Substitutions in a nanobody against a thioredoxin family protein

The target is a thioredoxin family protein from Bdellovibrionales: MALHPIFQDFPMPQLRPQNFDEFTQTDDGKIVAVFFWGHNCPNCDVAKRMIHQEMESYRAFGFQWYHVNTYEDADLGTRFGLHGIPTFLFFKNRRLLGRATSFPGHDEFLGVLETLRKKHA

The starting binder is a nanobody (VHH): QVQLVESGGGLVQPGGSLRLSCVASGFTISDFSMNWFRQAPGKEREFVAGVTGIRRVTYYADSVKGRFTVSRDDAKNTVYLQMNSLKPEDTGVYYCKRALSNRYPPLWGQGTQVTVSS

Here is the predicted structure of the unmutated complex.
């Protein structure tokens, strides 16, 4: 199955169980955002489409983005106790800062991101 | 007919200031994210600044952070971009944008020219 173009265009590299900690537990002061999604997920498709169409607004926050395909790597979903997809996890300085357990729409999600950035800048 | 109309552009010397306005008609901006983009000749359109509708959170491209301020006045249905400490690289056409929402596609204004030159 072809990946949504957002993952290449943004970009958002894929994380696997083998490299997840290496890329989410950094000390460079950037917030890391991890987009957990899966196939046959209409709300994931909404998130992909909206973030792709507004990509430059999301890139302006300066976060490092990755994605996880929960069909390929179910263990990562289990590890973080995901109750559904899409889910976004946010890390900084080797700590989980929080999560968004759905995609609330473009305007609200940008507000969440800036609140995180201001709190953990 | 829904539209966004930008104004306030012009010719300014480096280090100068300009204030852009974007007036919306045919809809109210209350719940929309509103953005500013710019396009220099021969370059792709790039994001400058935005302000969310619900939480009223502002955010900026790194190249303008600390120099530009975006704001909104929902009573006047208007978005502003205060541009200070202007540089020649800020030259371009500045566009107001109503960002994508669950119900509505994005809407672009026609643009206003900003030229920073000695």
């Amino acid at each position: 199955m072809a990946l949504h173009p957002i993952f290449q265009d943004f970009p958002m590299p894929q994380l696997r169980p083998q490299n997840f900690d290496e890329f989410t537990q950094t000390d460079d002061g950037k917030i890391v955002a991890v987009f957990f999604w899966g196939h046959n997920c209409p709300n994931c498709d909404v998130a992909k489409r909206m973030i792709h169409q507004e990509m430059e607004s999301y890139r302006a926050f300066g976060f490092q983005w990755y994605h996880v395909n929960t069909y390929e790597d179910a263990d990562l979903g289990t590890r973080f106790g995901l109750h559904g997809i899409p889910t976004f996890l946010f890390f900084k300085n080797r700590r989980l800062l929080g999560r968004a357990t759905s995609f609330p729409g473009h305007d609200e999600f940008l507000g969440v991101l800036e609140t995180l950035r201001k709190k953990h800048a | 007919q829904v539209q966004l109309v930008e104004s306030g552009g012009g010719l300014v010397q480096p280090g100068g200031s300009l204030r852009l306005s974007c007036v919306a008609s045919g809809f109210t901006i209350s719940d929309f994210s509103m953005n500013w983009f710019r396009q220099a000749p021969g370059k792709e359109r790039e994001f400058v600044a935005g302000v969310t509708g619900i939480r009223r959170v502002t955010y900026y491209a790194d190249s303008v952070k600390g120099r530009f301020t975006v704001s909104r006045d929902d009573a006047k249905n208007t978005v502003y971009l205060q541009m200070n400490s202007l540089k020649p690289e800020d030259t371009g056409v500045y566009y107001c944008k109503r960002a994508l929402s669950n119900r509505y596609p994005p809407l672009w204004g026609q643009g206003t020219q900003v030229t920073v030159s000695s």

The site is mostly helical and mixes acidic target residues (Glu54, Asp107, Glu108) with nonpolar ones (Met50, Phe61, Leu110). The binder's CDR1 and CDR2 loops meet target Asp107, while CDR3 lies against target Met50 and Glu54. Numbering is sequential along each chain and follows no antibody scheme. All structures and outcomes here are computed predictions, untested by experiment. Each trial alters the parent, meaning the best binder so far, and is compared with it.

Trial 1. Q: What happens with phenylalanine in place of Tyr59 and glutamine in place of Pro106? A: Predicted binding is essentially unchanged, and the parent stays. In CDR2, Phe59 rests against target Ser57, Phe61 and Leu110 just as tyrosine does, suggesting that the ring matters more than its hydroxyl. In CDR3, Pro106 only grazes target Glu54, and glutamine merely brushes that residue and its neighbour Gln53.

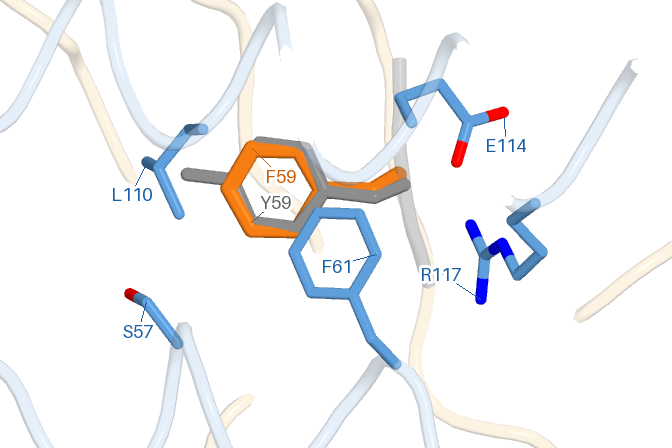
Phenylalanine in place of Tyr59 near target Ser57, Phe61 and Leu110, with the old side chain gray, the new one orange and target residues blue. Dashes in these pictures mark polar contacts in a single prediction; the text goes by what most predictions agree on, which may be fewer bonds.

Trial 2. Q: What does glutamate in place of Gly53 do? A: Predicted affinity decreases sharply. In the parent, this CDR2 glycine makes a backbone hydrogen bond to target Asp107, whereas the variant cannot be placed reliably on the target. Added bulk and negative charge beside the aspartate may be hard to accommodate in this version of the loop.

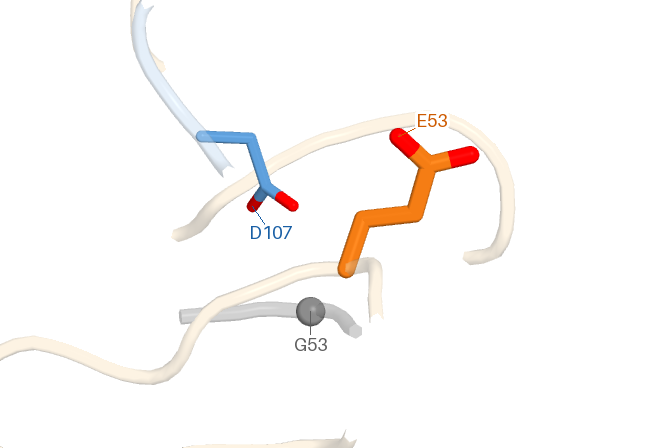
Glutamate in place of Gly53, beside target Asp107.

Trial 3. Q: How does the binder fare with serine in place of Asp31, aspartate in place of Asn35 and methionine in place of Asn102? A: Predicted binding is greatly reduced. In the parent's CDR1, Asp31 skims target Asp107 and Asn35 skims target Glu54 and Ser57, while Asn102 in CDR3 leans on target Met50. The variant has no dependable binding geometry. Repulsion between the new aspartate and target Glu54 is plausible, but the three effects cannot be separated.

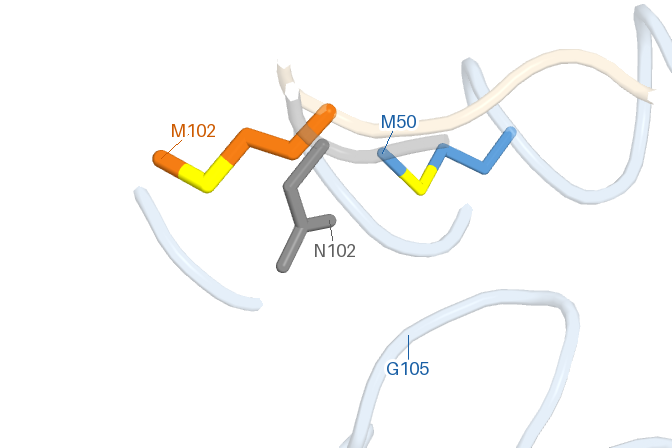
Methionine in place of Asn102, overlaid on the parent's pose near target Met50 and Gly105.

Trial 4. Q: What follows from histidine in place of Ile54? A: The predicted effect is about neutral, so isoleucine stays. Both residues give this CDR2 position a backbone hydrogen bond to target Asp107, a contact that appears to depend little on the binder's side chain.

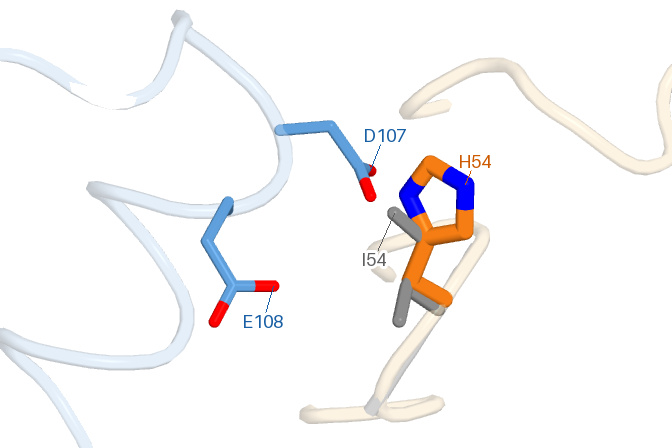
Histidine in place of Ile54, with target Asp107 and Glu108.

Trial 5. Q: What about alanine in place of Ser33, serine in place of Thr52 and threonine in place of Val57? A: The modelled interface deteriorates severely, leaving no trustworthy pose. Alanine lacks the hydroxyl with which Ser33, in CDR1, can hydrogen-bond to target Asp107. In CDR2, Thr52 loses a methyl group where it meets target Leu110, and position 57 becomes more polar where it meets target Gly111 and Glu114. Any of these could contribute.

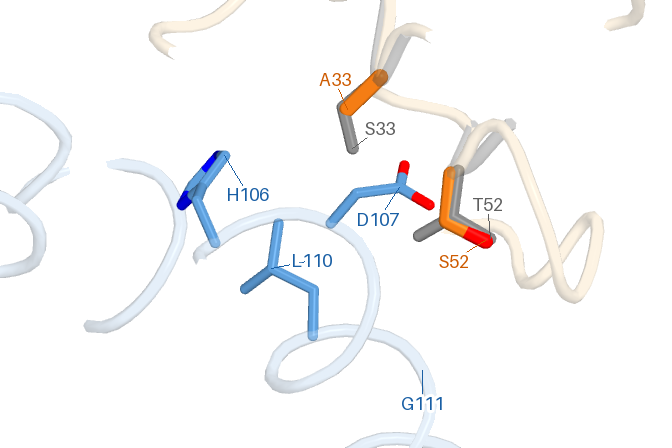
Alanine in place of Ser33 and serine in place of Thr52, overlaid on the parent's pose near target Asp107 and Leu110.

Trial 6. Q: What is the effect of arginine in place of Ile54? A: Predicted affinity increases, and Arg54 is carried forward. The backbone hydrogen bond to target Asp107 persists. Elsewhere, binder Arg55 gains a hydrogen bond to target Thr115, and the binder's framework Phe37 loses contact with target Glu56. Since histidine makes little difference here, a full positive charge near target Asp107 and Glu108 may be what helps, although no new salt bridge appears.

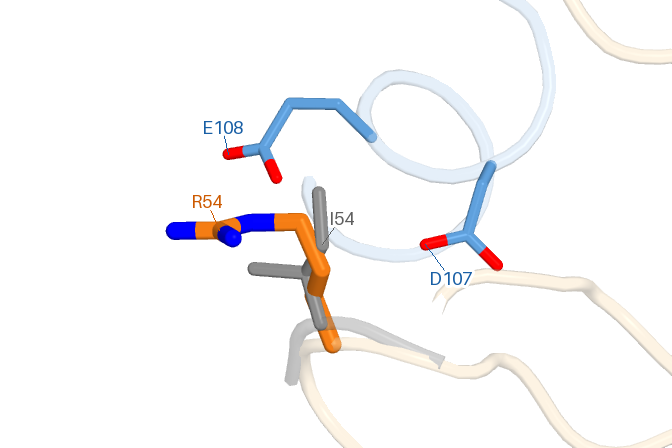
Arginine in place of Ile54, with target Asp107 and Glu108.

Trial 7. Q: What comes of aspartate in place of Gly53 and histidine in place of Tyr59? A: The pair is predicted to impair binding greatly, and the variant's placement is uncertain. Aspartate brings negative charge to where glycine bonds with target Asp107. Histidine offers a smaller, more polar ring to target Ser57, Phe61 and Leu110. Either or both may be responsible.

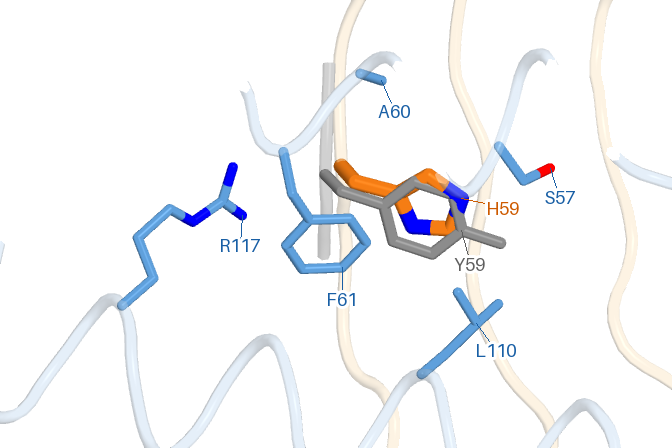
Histidine in place of Tyr59, near target Ser57, Phe61 and Leu110.

Trial 8. Q: How do glutamine in place of Ser33 and asparagine in place of Thr52 perform? A: The predicted effect is strongly negative. In the parent, Ser33 hydrogen-bonds to target Asp107 and Thr52 sits against target Leu110. The amides may fit poorly where small hydroxyl-bearing residues suffice, though there is no reliable model of their contacts.

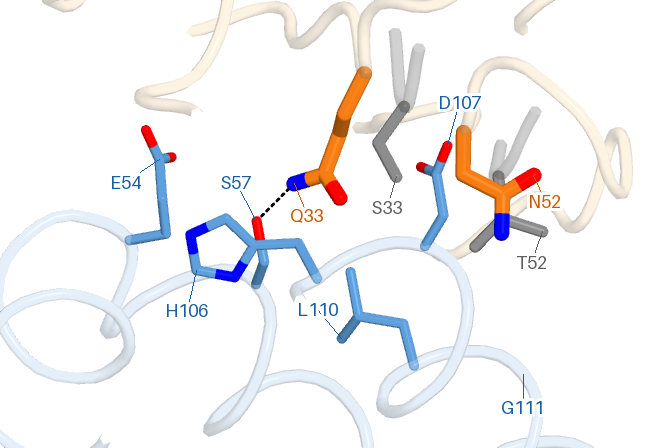
Glutamine in place of Ser33 and asparagine in place of Thr52, near target His106, Asp107 and Leu110.

Trial 9. Q: What happens with isoleucine in place of Thr52 and proline in place of Tyr59? A: Predicted affinity decreases steeply, and no convincing complex emerges. Isoleucine adds bulk and removes a hydroxyl beside target Leu110. Proline takes away the ring that covers target Ser57, Phe61 and Leu110, and may also distort the binder's backbone. Neither substitution can be singled out.

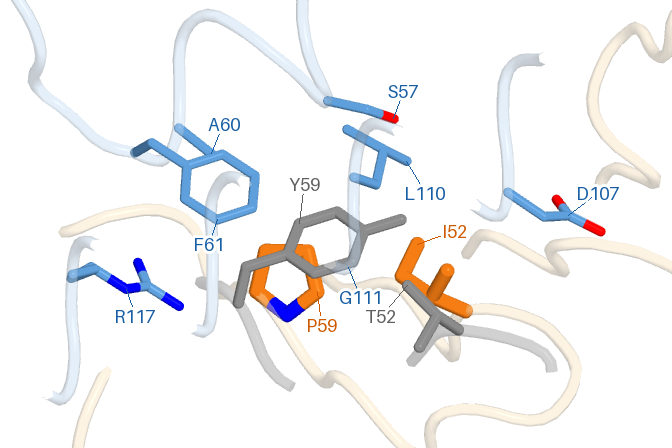
Proline in place of Tyr59 and isoleucine in place of Thr52, near target Phe61, Asp107 and Leu110.

Trial 10. Q: What about arginine in place of Ser33, glycine in place of Thr58 and threonine in place of Leu100? A: Predicted binding is much reduced, with no settled pose. Arginine may be too large for the serine's spot at target Asp107, despite its complementary charge. Thr58 hardly reaches target Glu114, but glycine could loosen CDR2. In CDR3, threonine offers less nonpolar surface than leucine to target Met50, Gln53 and Glu54.

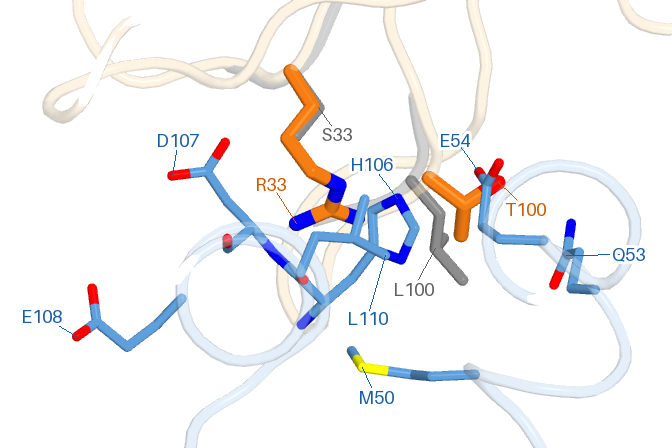
Threonine in place of Leu100 and arginine in place of Ser33, overlaid on the parent's pose near target Met50, Glu54 and Asp107.

Trial 11. Q: What does asparagine in place of Leu100 do? A: It is predicted to impair binding. Asparagine keeps leucine's contacts with target Met50, Gln53 and Glu54, including the backbone hydrogen bond to the last, and adds a hydrogen bond to target Gln53. That extra bond apparently does not repay the cost of putting a polar amide against methionine.

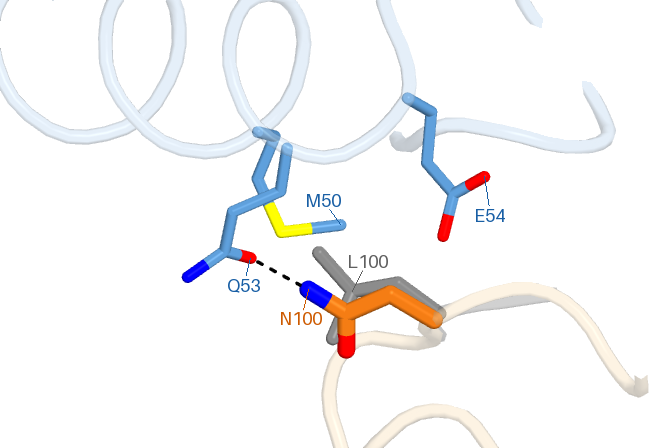
Asparagine in place of Leu100, with target Met50, Gln53 and Glu54.

Trial 12. Q: What follows from tyrosine in place of Phe32? A: Predicted binding is about the same, and the parent is kept. Either ring at this CDR1 position makes only glancing contact with target Asp107, so the added hydroxyl seems to have little to do.

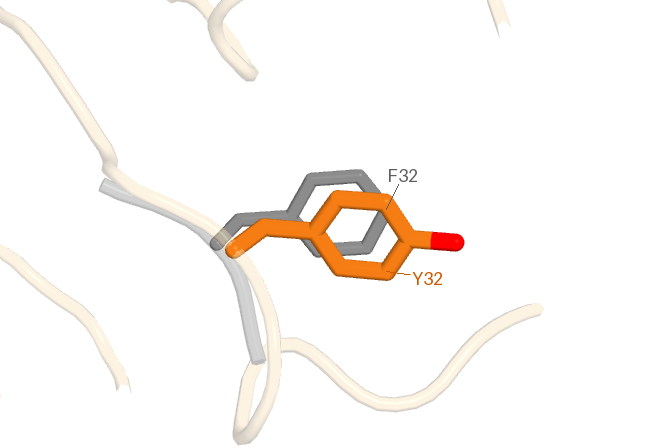
Tyrosine in place of Phe32, with no target residue near enough to draw.

Trial 13. Q: How does the binder fare with serine in place of Arg55, asparagine in place of Val57 and tryptophan in place of Asn102? A: The modelled interface deteriorates greatly, and the new contacts cannot be read reliably. The parent's Arg55 forms a salt bridge with target Glu108, touches target Gly111 and hydrogen-bonds to target Thr115. Serine lacks both its charge and its reach, a plausible cost. A polar residue against target Gly111 and Glu114, or a bulky tryptophan in CDR3, could also contribute.

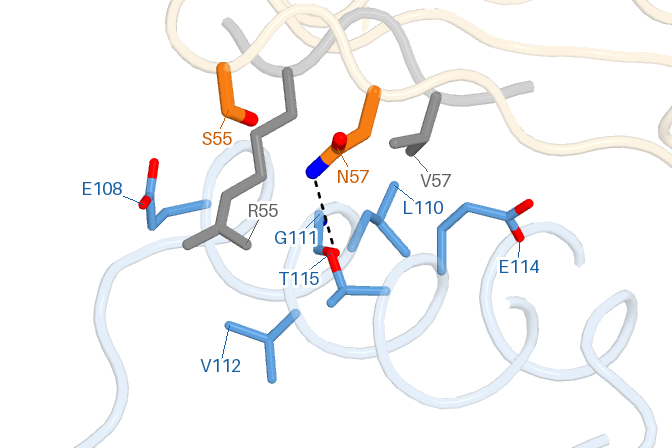
Serine in place of Arg55 and asparagine in place of Val57, near target Glu108, Gly111, Glu114 and Thr115.

Trial 14. Q: What comes of phenylalanine in place of Ile29, alanine in place of Ser33 and proline in place of Leu100? A: Predicted affinity decreases sharply, leaving the binding mode unresolved. Ile29, in CDR1, has no consistent contact with the target, so any effect there is probably indirect. Alanine again removes the hydroxyl facing target Asp107, and proline could disturb the backbone hydrogen bond to target Glu54.

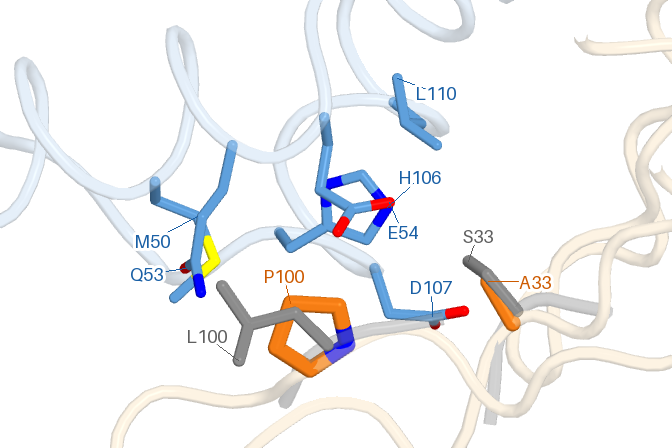
Proline in place of Leu100 and alanine in place of Ser33, near target Met50, Glu54 and Asp107.

Trial 15. Q: What is the effect of glutamate in place of Gly53 and phenylalanine in place of Tyr59? A: Predicted binding is improved, and both join Arg54 in the parent. Binder Glu53 lies against target Asp107 despite their like charges, and Phe59 adds target Ala60 to the ring's contacts. Hydrogen bonds rearrange: target Asp107 loses those with binder positions 33 and 53, but gains one with Thr52 and a backbone bond with Arg55. Binder Asn35 now bonds to target Glu54, while Arg55 releases target Thr115. Glutamate alone is strongly unfavorable in trial 2, so context appears decisive. The neighbouring Arg54 may offset its charge, but Phe59 could also play a part.

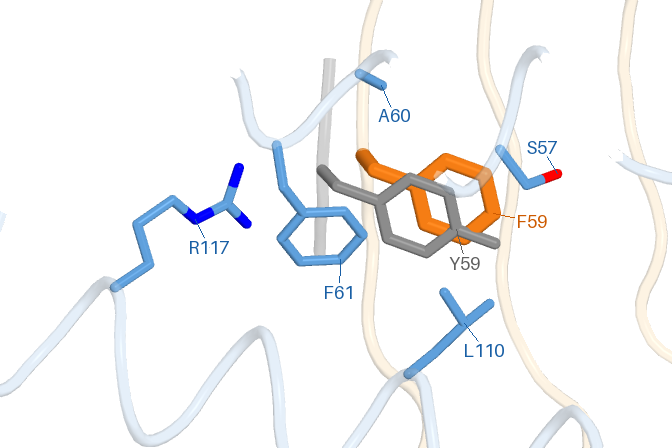
Phenylalanine in place of Tyr59, near target Ser57, Ala60, Phe61 and Leu110.

Trial 16. Q: What does valine in place of Leu100 do? A: The predicted effect is negative, so leucine stays. In this parent, leucine reaches target Arg49, Met50, Gln53 and Glu54, and the shorter valine loses the first two. That lost packing seems to outweigh a new backbone hydrogen bond to target His106 and added contact between binder Thr52 and target Asp107.

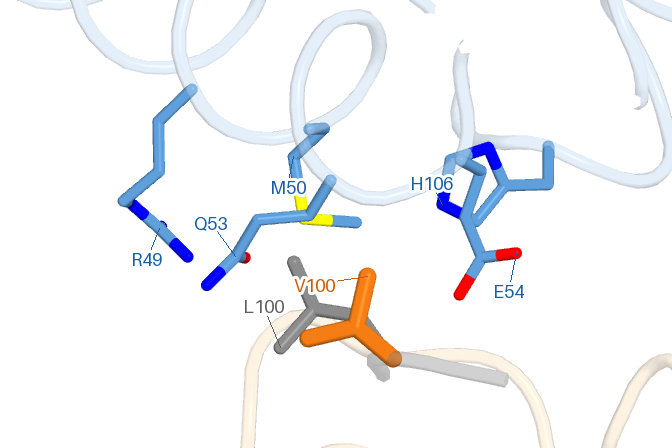
Valine in place of Leu100, with target Arg49, Met50, Gln53, Glu54 and His106.

Trial 17. Q: What happens with threonine in place of Ser33, valine in place of Leu100 and phenylalanine in place of Asn102? A: Predicted affinity increases, and all three are carried forward. Asn102 has no stable contact in the parent, whereas Phe102 nestles against target Val46, Met50, Phe103, Pro104 and Gly105. Val100 now touches target Met50 and has backbone hydrogen bonds to target Glu54 and His106, while Thr33 only skims the surface. Binder Lys97 gains a hydrogen bond to the backbone of target Gln53. Since valine alone is unfavorable, the ring on this largely nonpolar patch is a likely source of the gain, though it is not tested separately.

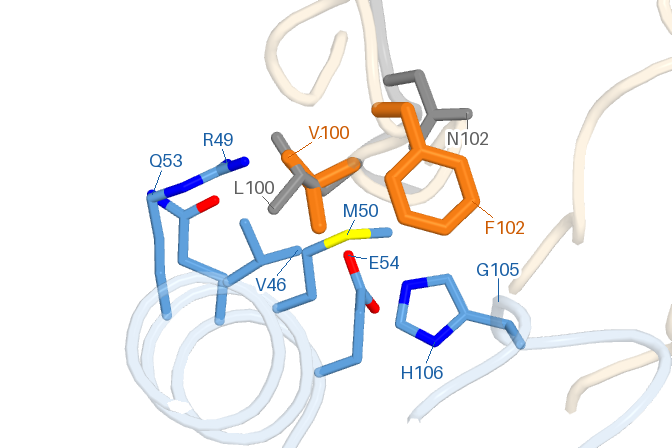
Valine in place of Leu100 and phenylalanine in place of Asn102, near target Val46, Met50, Glu54 and Gly105.

Trial 18. Q: What about lysine in place of Val100 and aspartate in place of Phe102? A: The pair is predicted to impair binding severely, and no credible pose remains. Both parent residues cover target Met50, with the ring extending to target Val46 and Phe103. Charged groups are costly to remove from water, which probably makes them poor partners for this surface.

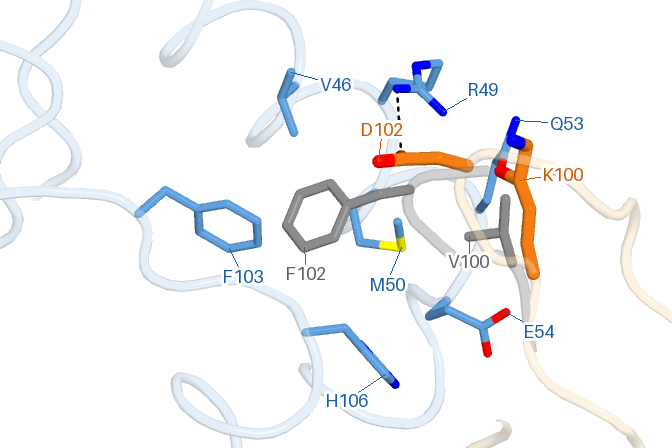
Lysine in place of Val100 and aspartate in place of Phe102, near target Val46, Met50 and Phe103.

The best design overall comes from trial 17: QVQLVESGGGLVQPGGSLRLSCVASGFTISDFTMNWFRQAPGKEREFVAGVTERRRVTFYADSVKGRFTVSRDDAKNTVYLQMNSLKPEDTGVYYCKRAVSFRYPPLWGQGTQVTVSS

It differs from the start at Thr33, Glu53, Arg54, Phe59, Val100 and Phe102. Its predicted binding is greatly improved, and its interface is modelled with confidence.

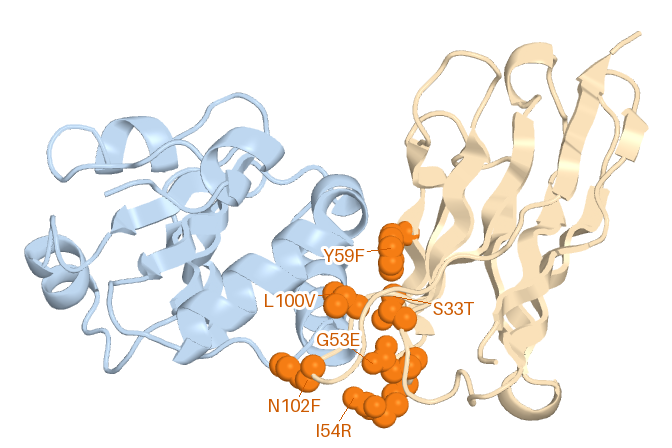
The whole final complex, with the target pale blue, the binder pale orange and side chains that differ from the start as orange spheres.

The predictions favor a binder that surrounds target Asp107 with hydrogen bonds and positive charge. In the best design, binder Thr52 hydrogen-bonds to it, and Arg54 and Arg55 both form salt bridges with it. Binder Asn35 and Lys97 serve target Glu54 in a similar way. The nonpolar patches are best matched by a phenylalanine or tyrosine ring at binder position 59, over target Phe61 and Leu110, and by Val100 together with Phe102 around target Met50. Without that second ring, leucine is preferred at position 100.

The predictions argue against polar or charged residues at binder position 100, and against an acid at position 53 without supporting changes. From combined substitutions, and so with less certainty, they also favor keeping position 33 small and hydroxyl-bearing, retaining Arg55, and avoiding aspartate at 102 and proline at 59 or 100.